# Mutational analysis of a minibinder against a Vibrio diacylglycerol kinase family protein

The target was a diacylglycerol kinase family protein from Vibrio, possibly a single domain of it.

Target sequence: MKKIRAILNGKKAGNPELRDAIMKMRDRGVDVQVRVTWESQDMPRLVKEAVTDGIERIVVAGGDGTVNEAASALIHIDHESRPELAIIPLGTANDFATAN

Starting binder sequence: MNSEYNVLFIKFKDGKVYYYNPESGEWKEFEGDHKPEIIIEILKKMKRDSKKSLDLFIKLLLEEQ

Backbone model:
């Protein structure tokens, strides 16, 4: 059985399309474990927790700040221990481009 | 437009970092420095269609395993 740690940006945790995607994965036998970020330092902590728990794949859903924190945390993990990363960009263009 | 939203799927192999390009169907290596800023630059080019991104994510995850 595949184990995935999904780390969701707290602003996006209520996204119904994301919830539906998680349910579809669970229907296919994937063990999806959900964590939610609240503060900017939560992502490094949750990434390290996933490594300690032996998680091989982390899914990060959020905007560019959330993804930057996740990628930064993963770069400091030894290559042999580093989980795979999947990034789901769940923002508007404003989240990434800071356009009017 | 023909620009489709993608999930960014990253894997680490033999000390290298790869990302999946669903338009080409190929894994591409990040060239040069593996700083997280490169990942953000790729994300800035992606369109936002949560349903298409999530559907593609599910598909790729199940096929890559």
């Amino acid at each position: 059985m595949k184990k995935i740690r999904a780390i969701l940006n707290g602003k996006k945790a209520g996204n119904p399309e994301l919830r539906d995607a998680i349910m579809k994965m669970r229907d296919r036998g994937v063990d999806v474990q959900v964590r939610v970020t609240w503060e900017s330092q939560d992502m490094p902590r949750l990434v390290k927790e996933a490594v300690t728990d032996g998680i091989e794949r982390i899914v990060v859903a959020g905007g560019d700040g959330t993804v930057n924190e996740a990628a930064s945390a993963l770069i400091h993990i030894d290559h042999e221990s580093r989980p795979e990363l999947a990034i789901i960009p769940l923002g508007t263009a404003n989240d990434f481009a800071t356009a009017n | 437009m023909n620009s489709e939203y993608n999930v960014l799927f990253i894997k680490f192999k033999d000390g290298k970092v790869y990302y999946y390009n669903p338009e080409s169907g190929e894994w591409k290596e990040f060239e040069g420095d593996h700083k997280p800023e490169i990942i953000i630059e790729i994300l800035k080019k992606m369109k936002r269609d949560s349903k298409k991104s999530l559907d593609l994510f599910i598909k790729l995850l199940l096929e890559e395993q």

All structures and binding outcomes described here were computed, and none was measured.

(1) The first variant carried p.Ile10Thr in the binder's first strand, where Ile10 lay against target Leu85 and shared a backbone hydrogen bond with it. Binding was expected to decrease relative to the starting design. The variant could not be placed reliably on the target, but the smaller, polar threonine was probably a poorer partner for a leucine side chain.

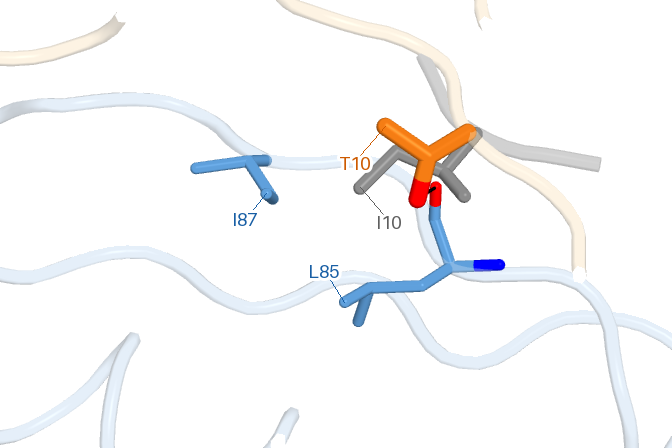
The p.Ile10Thr site, with the old side chain in gray, the new one in orange, and target Leu85 and Ile87 in blue. Throughout, dashed lines are the polar contacts of just the one model drawn; the description keeps to bonds found in a majority of the models.

(2) In p.Phe12Tyr + p.Leu43Pro, the binder's strand residue Phe12 had touched target Arg82, and Leu43, in the first helix, had met target Val67, Ile87 and Pro89. With these mutations, predicted affinity fell. No dependable binding geometry emerged. Proline lacks an amide hydrogen and may have disrupted the helix, although the tyrosine could also have contributed.

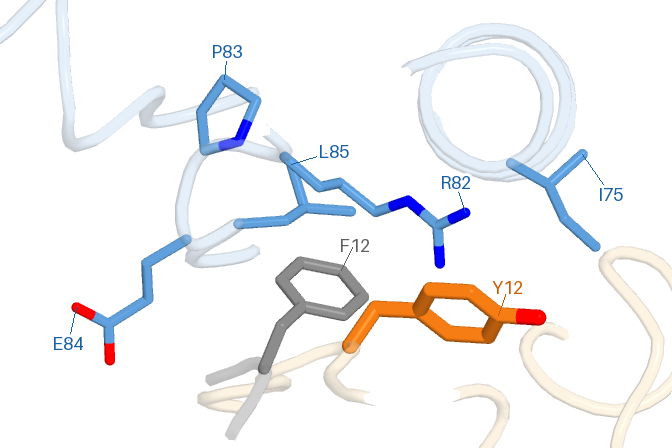
The p.Phe12Tyr site with target Ile75, Arg82, Pro83, Glu84 and Leu85.

(3) The variant p.Ile10Arg + p.Lys44Asp + p.Arg48Lys altered the partner of target Leu85, a first-helix lysine without lasting contacts, and a loop arginine resting on target Pro89, Thr92 and Phe96. It was predicted to bind less avidly than the running best. Its placement was too uncertain to assign contacts, though a charge at hydrophobic binder position 10 was a plausible liability.

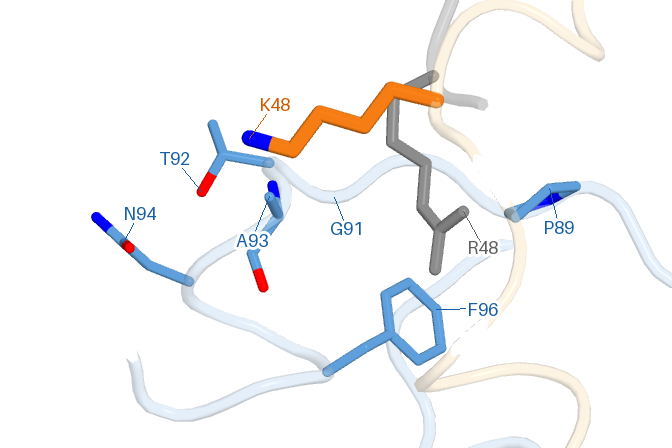
The p.Arg48Lys site, with the variant superimposed on the earlier design's pose, near target Pro89, Thr92 and Phe96.

(4) In p.Asn6Ala + p.Val17Ser + p.His34Val, the binder's loop residue Asn6 had grazed target Pro89, while second-strand Val17 and loop His34 had no persistent contacts. Predicted affinity improved, and the variant became the running best. Binder Ser17 formed a hydrogen bond to target His79, Val34 brushed target Ile75, and Ala6 still grazed the proline. Binder Phe12 and Pro36 gained target His79 and Asn68, respectively, while Gln65 left target Lys2. Engagement of the histidine may have helped, but no mutation could be credited alone.

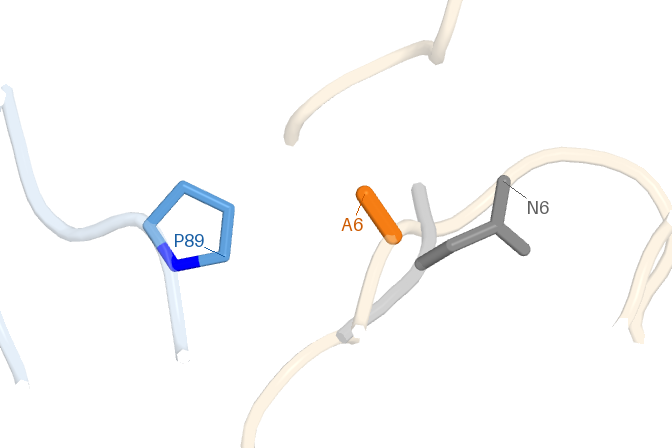
The p.Asn6Ala site beside target Pro89.

(5) The mutation p.Leu61Ile replaced a second-helix leucine that contacted target Ile4 and Met25. The prediction was an improvement over the running best, and the mutation was carried forward. Isoleucine kept those partners and also reached target Val30 and Arg57. Because the side chains are isomers, the gain probably reflected shape, with branching nearer the backbone suiting this largely hydrophobic patch.

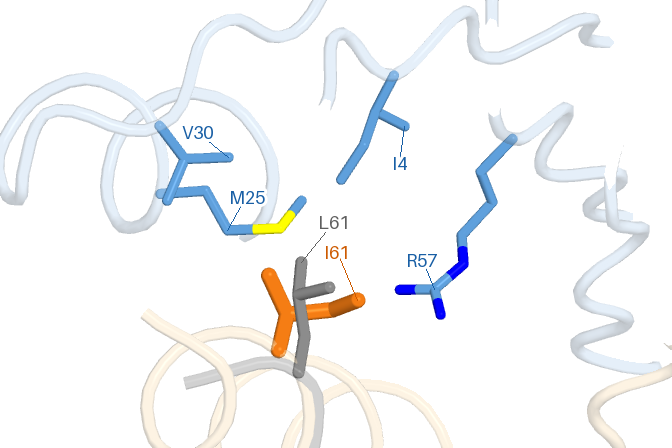
The p.Leu61Ile site with target Ile4, Met25, Val30 and Arg57.

(6) The variant p.Asp33Glu + p.Ile39Lys + p.Leu54Phe changed a loop residue without stable contacts, a first-helix residue skimming target Val67, Ala71 and Ile87, and a second-helix leucine seated against target Glu17, Leu18, Ala21 and Ile88. Binding was expected to decrease sharply. Binder Glu33 stayed free, Lys39 met target Ala71, and Phe54 kept the leucine's partners, but binder Ala6 and Arg48 lost target Pro89. The larger ring may have shifted the binder, or the lysine's charge may have suited its nonpolar surroundings poorly.

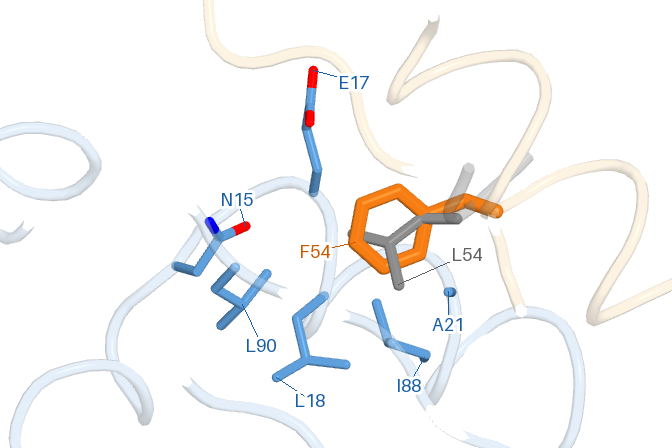
The p.Leu54Phe site with target Glu17, Leu18, Ala21 and Ile88.

(7) In p.Leu8Asn + p.Ile10Leu + p.Ser53Asp, binder Leu8 and Ile10 had engaged target Ile87 and Leu85, respectively, through both backbone and side chain, while second-helix Ser53 had grazed target Ile88. The variant was predicted to bind far less avidly than the running best. The backbone hydrogen bonds survived, as did the packing of binder Leu10, but Asn8 lost the side-chain contact and Asp53 lay against target Pro89. Polar groups on this hydrophobic surface were a likely cost, though the mutations were not separated.

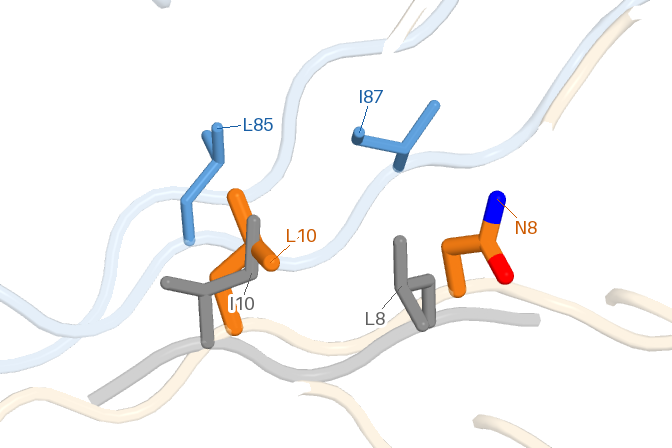
The p.Leu8Asn + p.Ile10Leu sites with target Leu85 and Ile87.

(8) The single mutation p.Phe12Tyr added a hydroxyl to a ring that now contacted target Leu74, His79 and Arg82. With it, computed affinity fell. Tyrosine no longer touched target Leu74, and the hydrogen bond from binder Ser17 to target His79 disappeared. The polar hydroxyl may have drawn the ring away from the leucine and disturbed its neighbors.

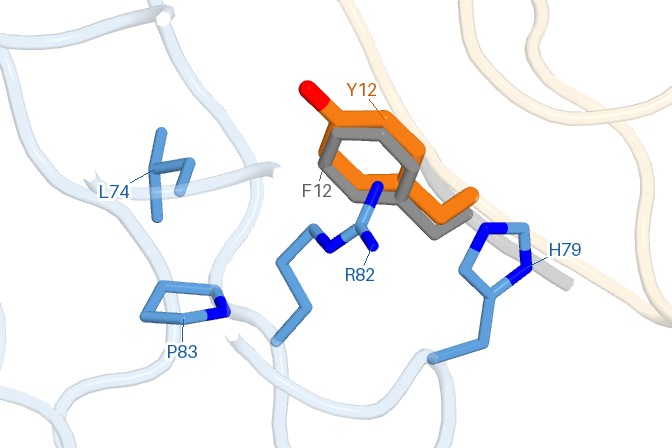
The p.Phe12Tyr site with target Leu74, His79, Arg82 and Pro83.

(9) The variant p.Leu8Phe + p.Phe9Tyr + p.Phe12Leu altered the binder's first strand, where Leu8 met target Ile87, Phe9 met target Arg57 and Ala86, and Phe12 met target Leu74, His79 and Arg82. Predicted affinity was greatly diminished. Binder Phe8 and Tyr9 retained the earlier contacts, and Tyr9 added a hydrogen bond to target Arg57. However, neither binder Leu12 nor Ser17 engaged target His79, and binder Arg48 left target Pro89. These losses may have outweighed the new bond.

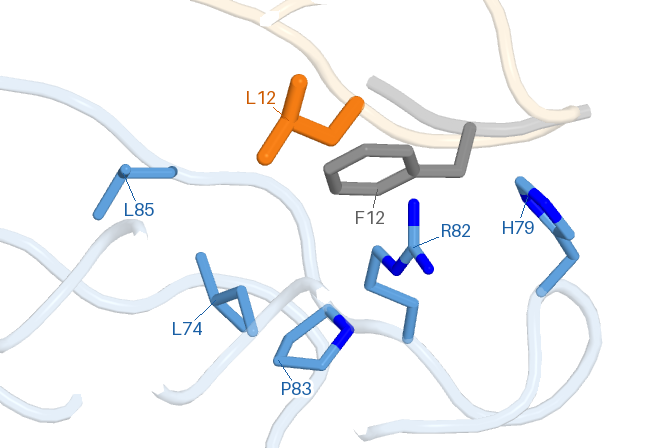
The p.Phe12Leu site with target Leu74, His79 and Arg82.

(10) In p.Ile58Val + p.Gln65Val, the binder's second-helix Ile58 had rested on target Ala21 and Met25, and its terminal Gln65 on target Val30. An improvement was predicted, making this variant the running best. Binder Val58 kept the same partners, while Val65 formed a hydrogen bond through its backbone to target Arg57, which lost its salt bridge with binder Glu64. The terminus may have settled more favorably, but this exchange did not clearly explain the gain.

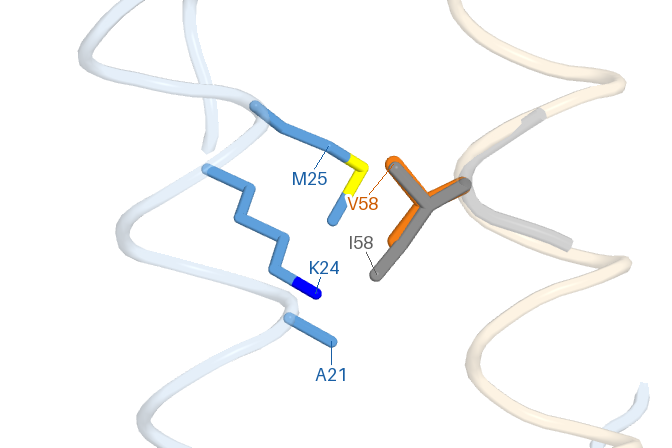
The p.Ile58Val site with target Ala21, Lys24 and Met25.

(11) The mutation p.Phe9Ala removed the first-strand ring that lay against target Arg57 and Ala86. Binding was expected to decrease greatly relative to the running best. Alanine only brushed target Leu85 and Ala86. Binder Val65 lost its bond to target Arg57, while Glu64 regained its salt bridge but approached the like-charged target Glu84. The ring probably supplied packing that a methyl group could not, and may have helped position the arginine.

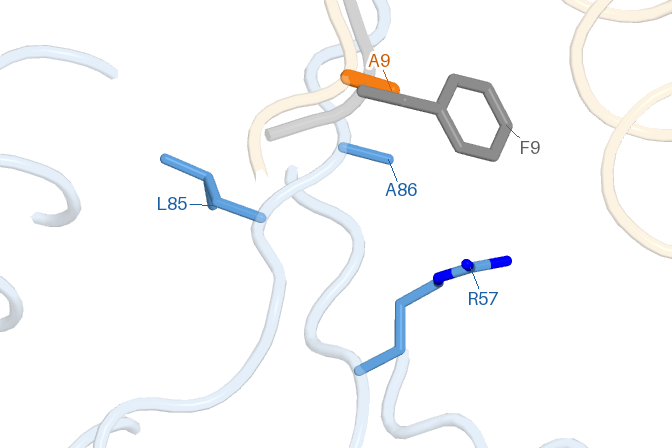
The p.Phe9Ala site with target Arg57, Leu85 and Ala86.

(12) The variant p.Leu43Phe + p.Ile61Phe + p.Leu62Trp enlarged helical residues of the binder. Leu43 had contacted target Ile87, Pro89 and Phe96; Ile61, target Ile4, Met25, Val30 and Arg57; and Leu62, target Arg28. Modeled affinity fell steeply. Binder Phe43 exchanged target Phe96 for Gly63, Asp64 and Val67, Phe61 exchanged target Val30 for Val59 and Ala86, and Trp62 stayed on target Arg28. Binder Phe9 lost target Arg57, suggesting that the added bulk displaced existing packing.

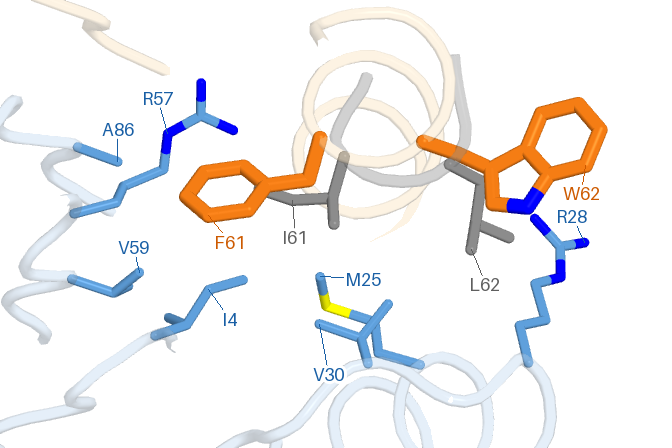
The p.Ile61Phe + p.Leu62Trp sites with target Ile4, Met25, Arg28 and Arg57.

(13) In p.Phe30Met + p.Ser50Glu + p.Phe57Leu, the binder's loop residue Phe30 had no regular partner. In its second helix, Ser50 had skimmed target Glu17, Leu90 and Gly91, and Phe57 had covered target Met25, Val59 and Ile88. The variant was predicted to bind about as avidly as the running best and was not adopted. Binder Met30 remained free and Leu57 lost target Met25. Binder Glu50 touched target Leu90 and hydrogen-bonded to target Asn15, but sat near the negative target Glu17. Gains and losses may have canceled.

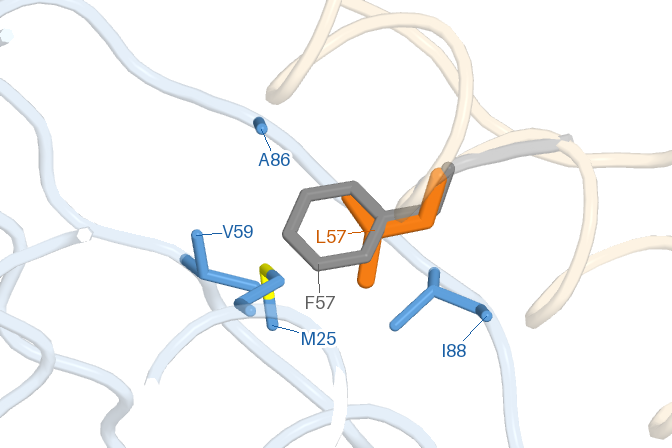
The p.Phe57Leu site with target Met25, Val59, Ala86 and Ile88.

(14) The variant p.Ile39Val + p.Ser50Asp changed helical residues in light contact with the target, the former at Val67, Ala71 and Ile87 and the latter at Glu17, Leu90 and Gly91. Predicted affinity was roughly retained, and the running best stood. Binder Val39 remained peripheral, while Asp50 met target Leu90 and hydrogen-bonded to the backbone of target Gly91. That bond may have done little more than replace bonds to water.

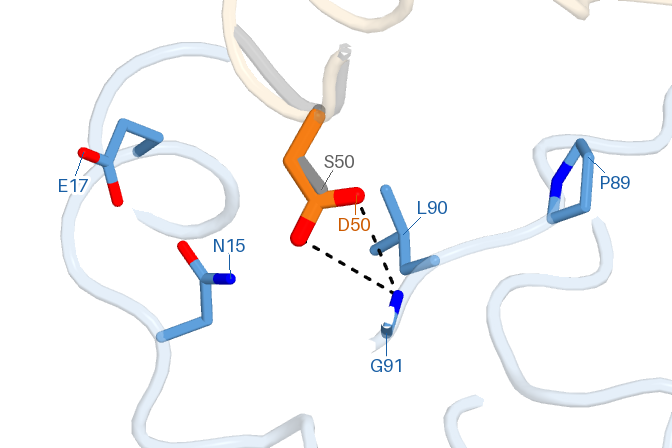
The p.Ser50Asp site with target Glu17, Leu90 and Gly91.

(15) In p.Lys11Ile + p.Pro36Glu + p.Phe57Thr, the binder's strand residue Lys11 had touched target Glu84; first-helix Pro36, target Ala71, Ser72 and Ile75; and Phe57, target Met25, Val59 and Ile88. The prediction was a large decline. Binder Ile11 kept its partner, Glu36 traded packing for a hydrogen bond to target Ser72, and Thr57 retained only target Ile88. Binder Ile61 also lost target Val30 and Arg57. Threonine may have underfilled a site where leucine had seemed adequate, although its effect was not isolated.

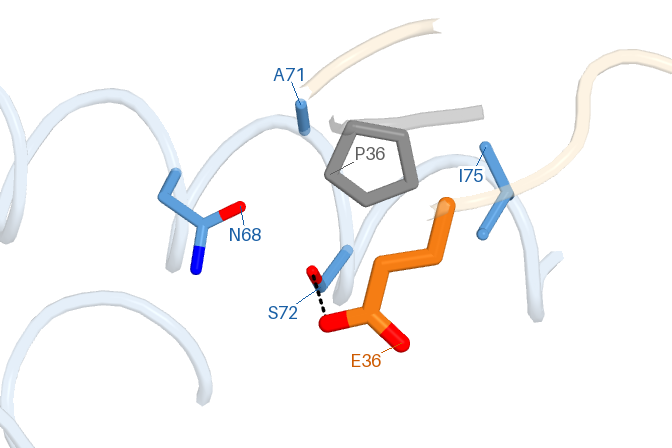
The p.Pro36Glu site with target Asn68, Ala71, Ser72 and Ile75.

(16) The mutation p.Ile10Arg, now alone, replaced the strand isoleucine paired with target Leu85. Binding was expected to decrease greatly. Arginine preserved the backbone hydrogen bond but lost the side-chain packing, and binder Phe12 and Lys16 lost contact with target His79. As with threonine, the result suggested that this position needed a nonpolar side chain in addition to strand pairing.

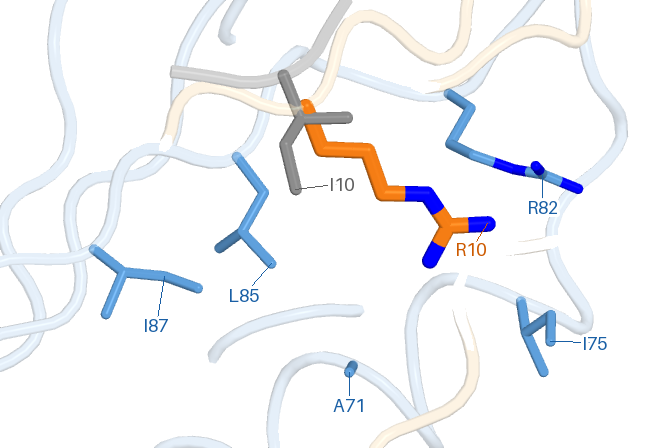
The p.Ile10Arg site with target Ala71, Ile75, Arg82, Leu85 and Ile87.

(17) The variant p.Pro36Gln + p.Arg48Val replaced the proline on target Ala71, Ser72 and Ile75 and the loop arginine on target Pro89 and Phe96. Predicted affinity stayed about where it was, and neither mutation was kept. Binder Gln36 hydrogen-bonded to the backbone of target Asp64 and touched target Asn68, while Val48 made no sustained contact. Binder Asp33 gained a hydrogen bond to target His79 and a salt bridge with target Arg82, which may have offset the lost packing.

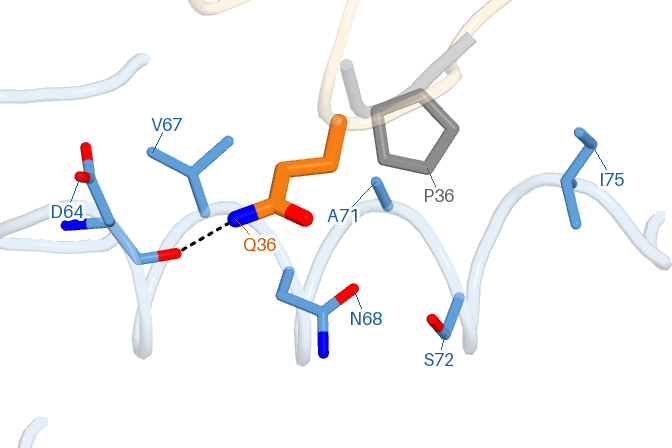
The p.Pro36Gln site with target Asp64, Asn68, Ala71, Ser72 and Ile75.

The best design overall was variant 10, which carried p.Asn6Ala + p.Val17Ser + p.His34Val + p.Ile58Val + p.Leu61Ile + p.Gln65Val. It was predicted to bind far better than the starting design, with a confidently modeled interface.

Final binder sequence: MNSEYAVLFIKFKDGKSYYYNPESGEWKEFEGDVKPEIIIEILKKMKRDSKKSLDLFVKLILEEV

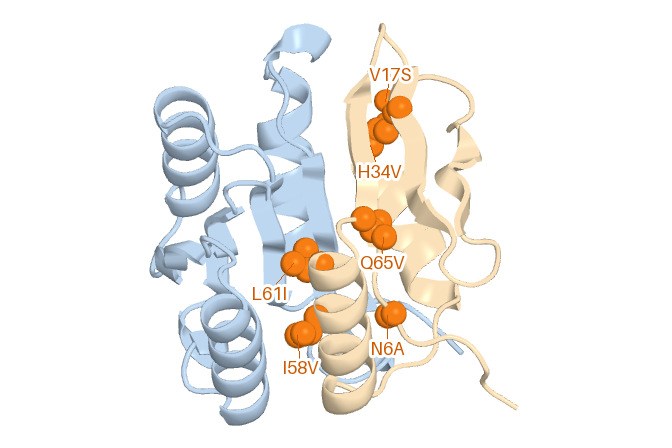
The final complex, with the target in pale blue, the binder in pale orange, and side chains that differ from the start as orange spheres.

Taken together, the predictions favored a binder strand paired with target Leu85 and Ile87 and furnished with hydrophobic side chains. On the binder, this meant leucine at position 8, isoleucine at 10, a phenylalanine at 9 against target Arg57 and Ala86, and another at 12 against target Leu74, His79 and Arg82. Single mutations supported the choices at positions 9, 10 and 12, whereas the evidence at 8 came only from combinations.

In the binder's helices, the predictions favored nonpolar side chains of fitting shape, most clearly isoleucine over leucine at position 61, facing target Ile4, Met25, Val30 and Arg57. Less directly, they supported leucine at binder positions 43 and 54, near target Ile87 and Ile88, and a substantial hydrophobic residue at 57. Binder positions 36, 39, 48 and 50 accepted some changes in combination. The predictions argued against polar or charged residues at binder position 10, removal of the ring at 9, a hydroxyl at 12 and, more tentatively, proline at 43 or several aromatic enlargements at once. Added hydrogen bonds did not reliably compensate for lost hydrophobic packing.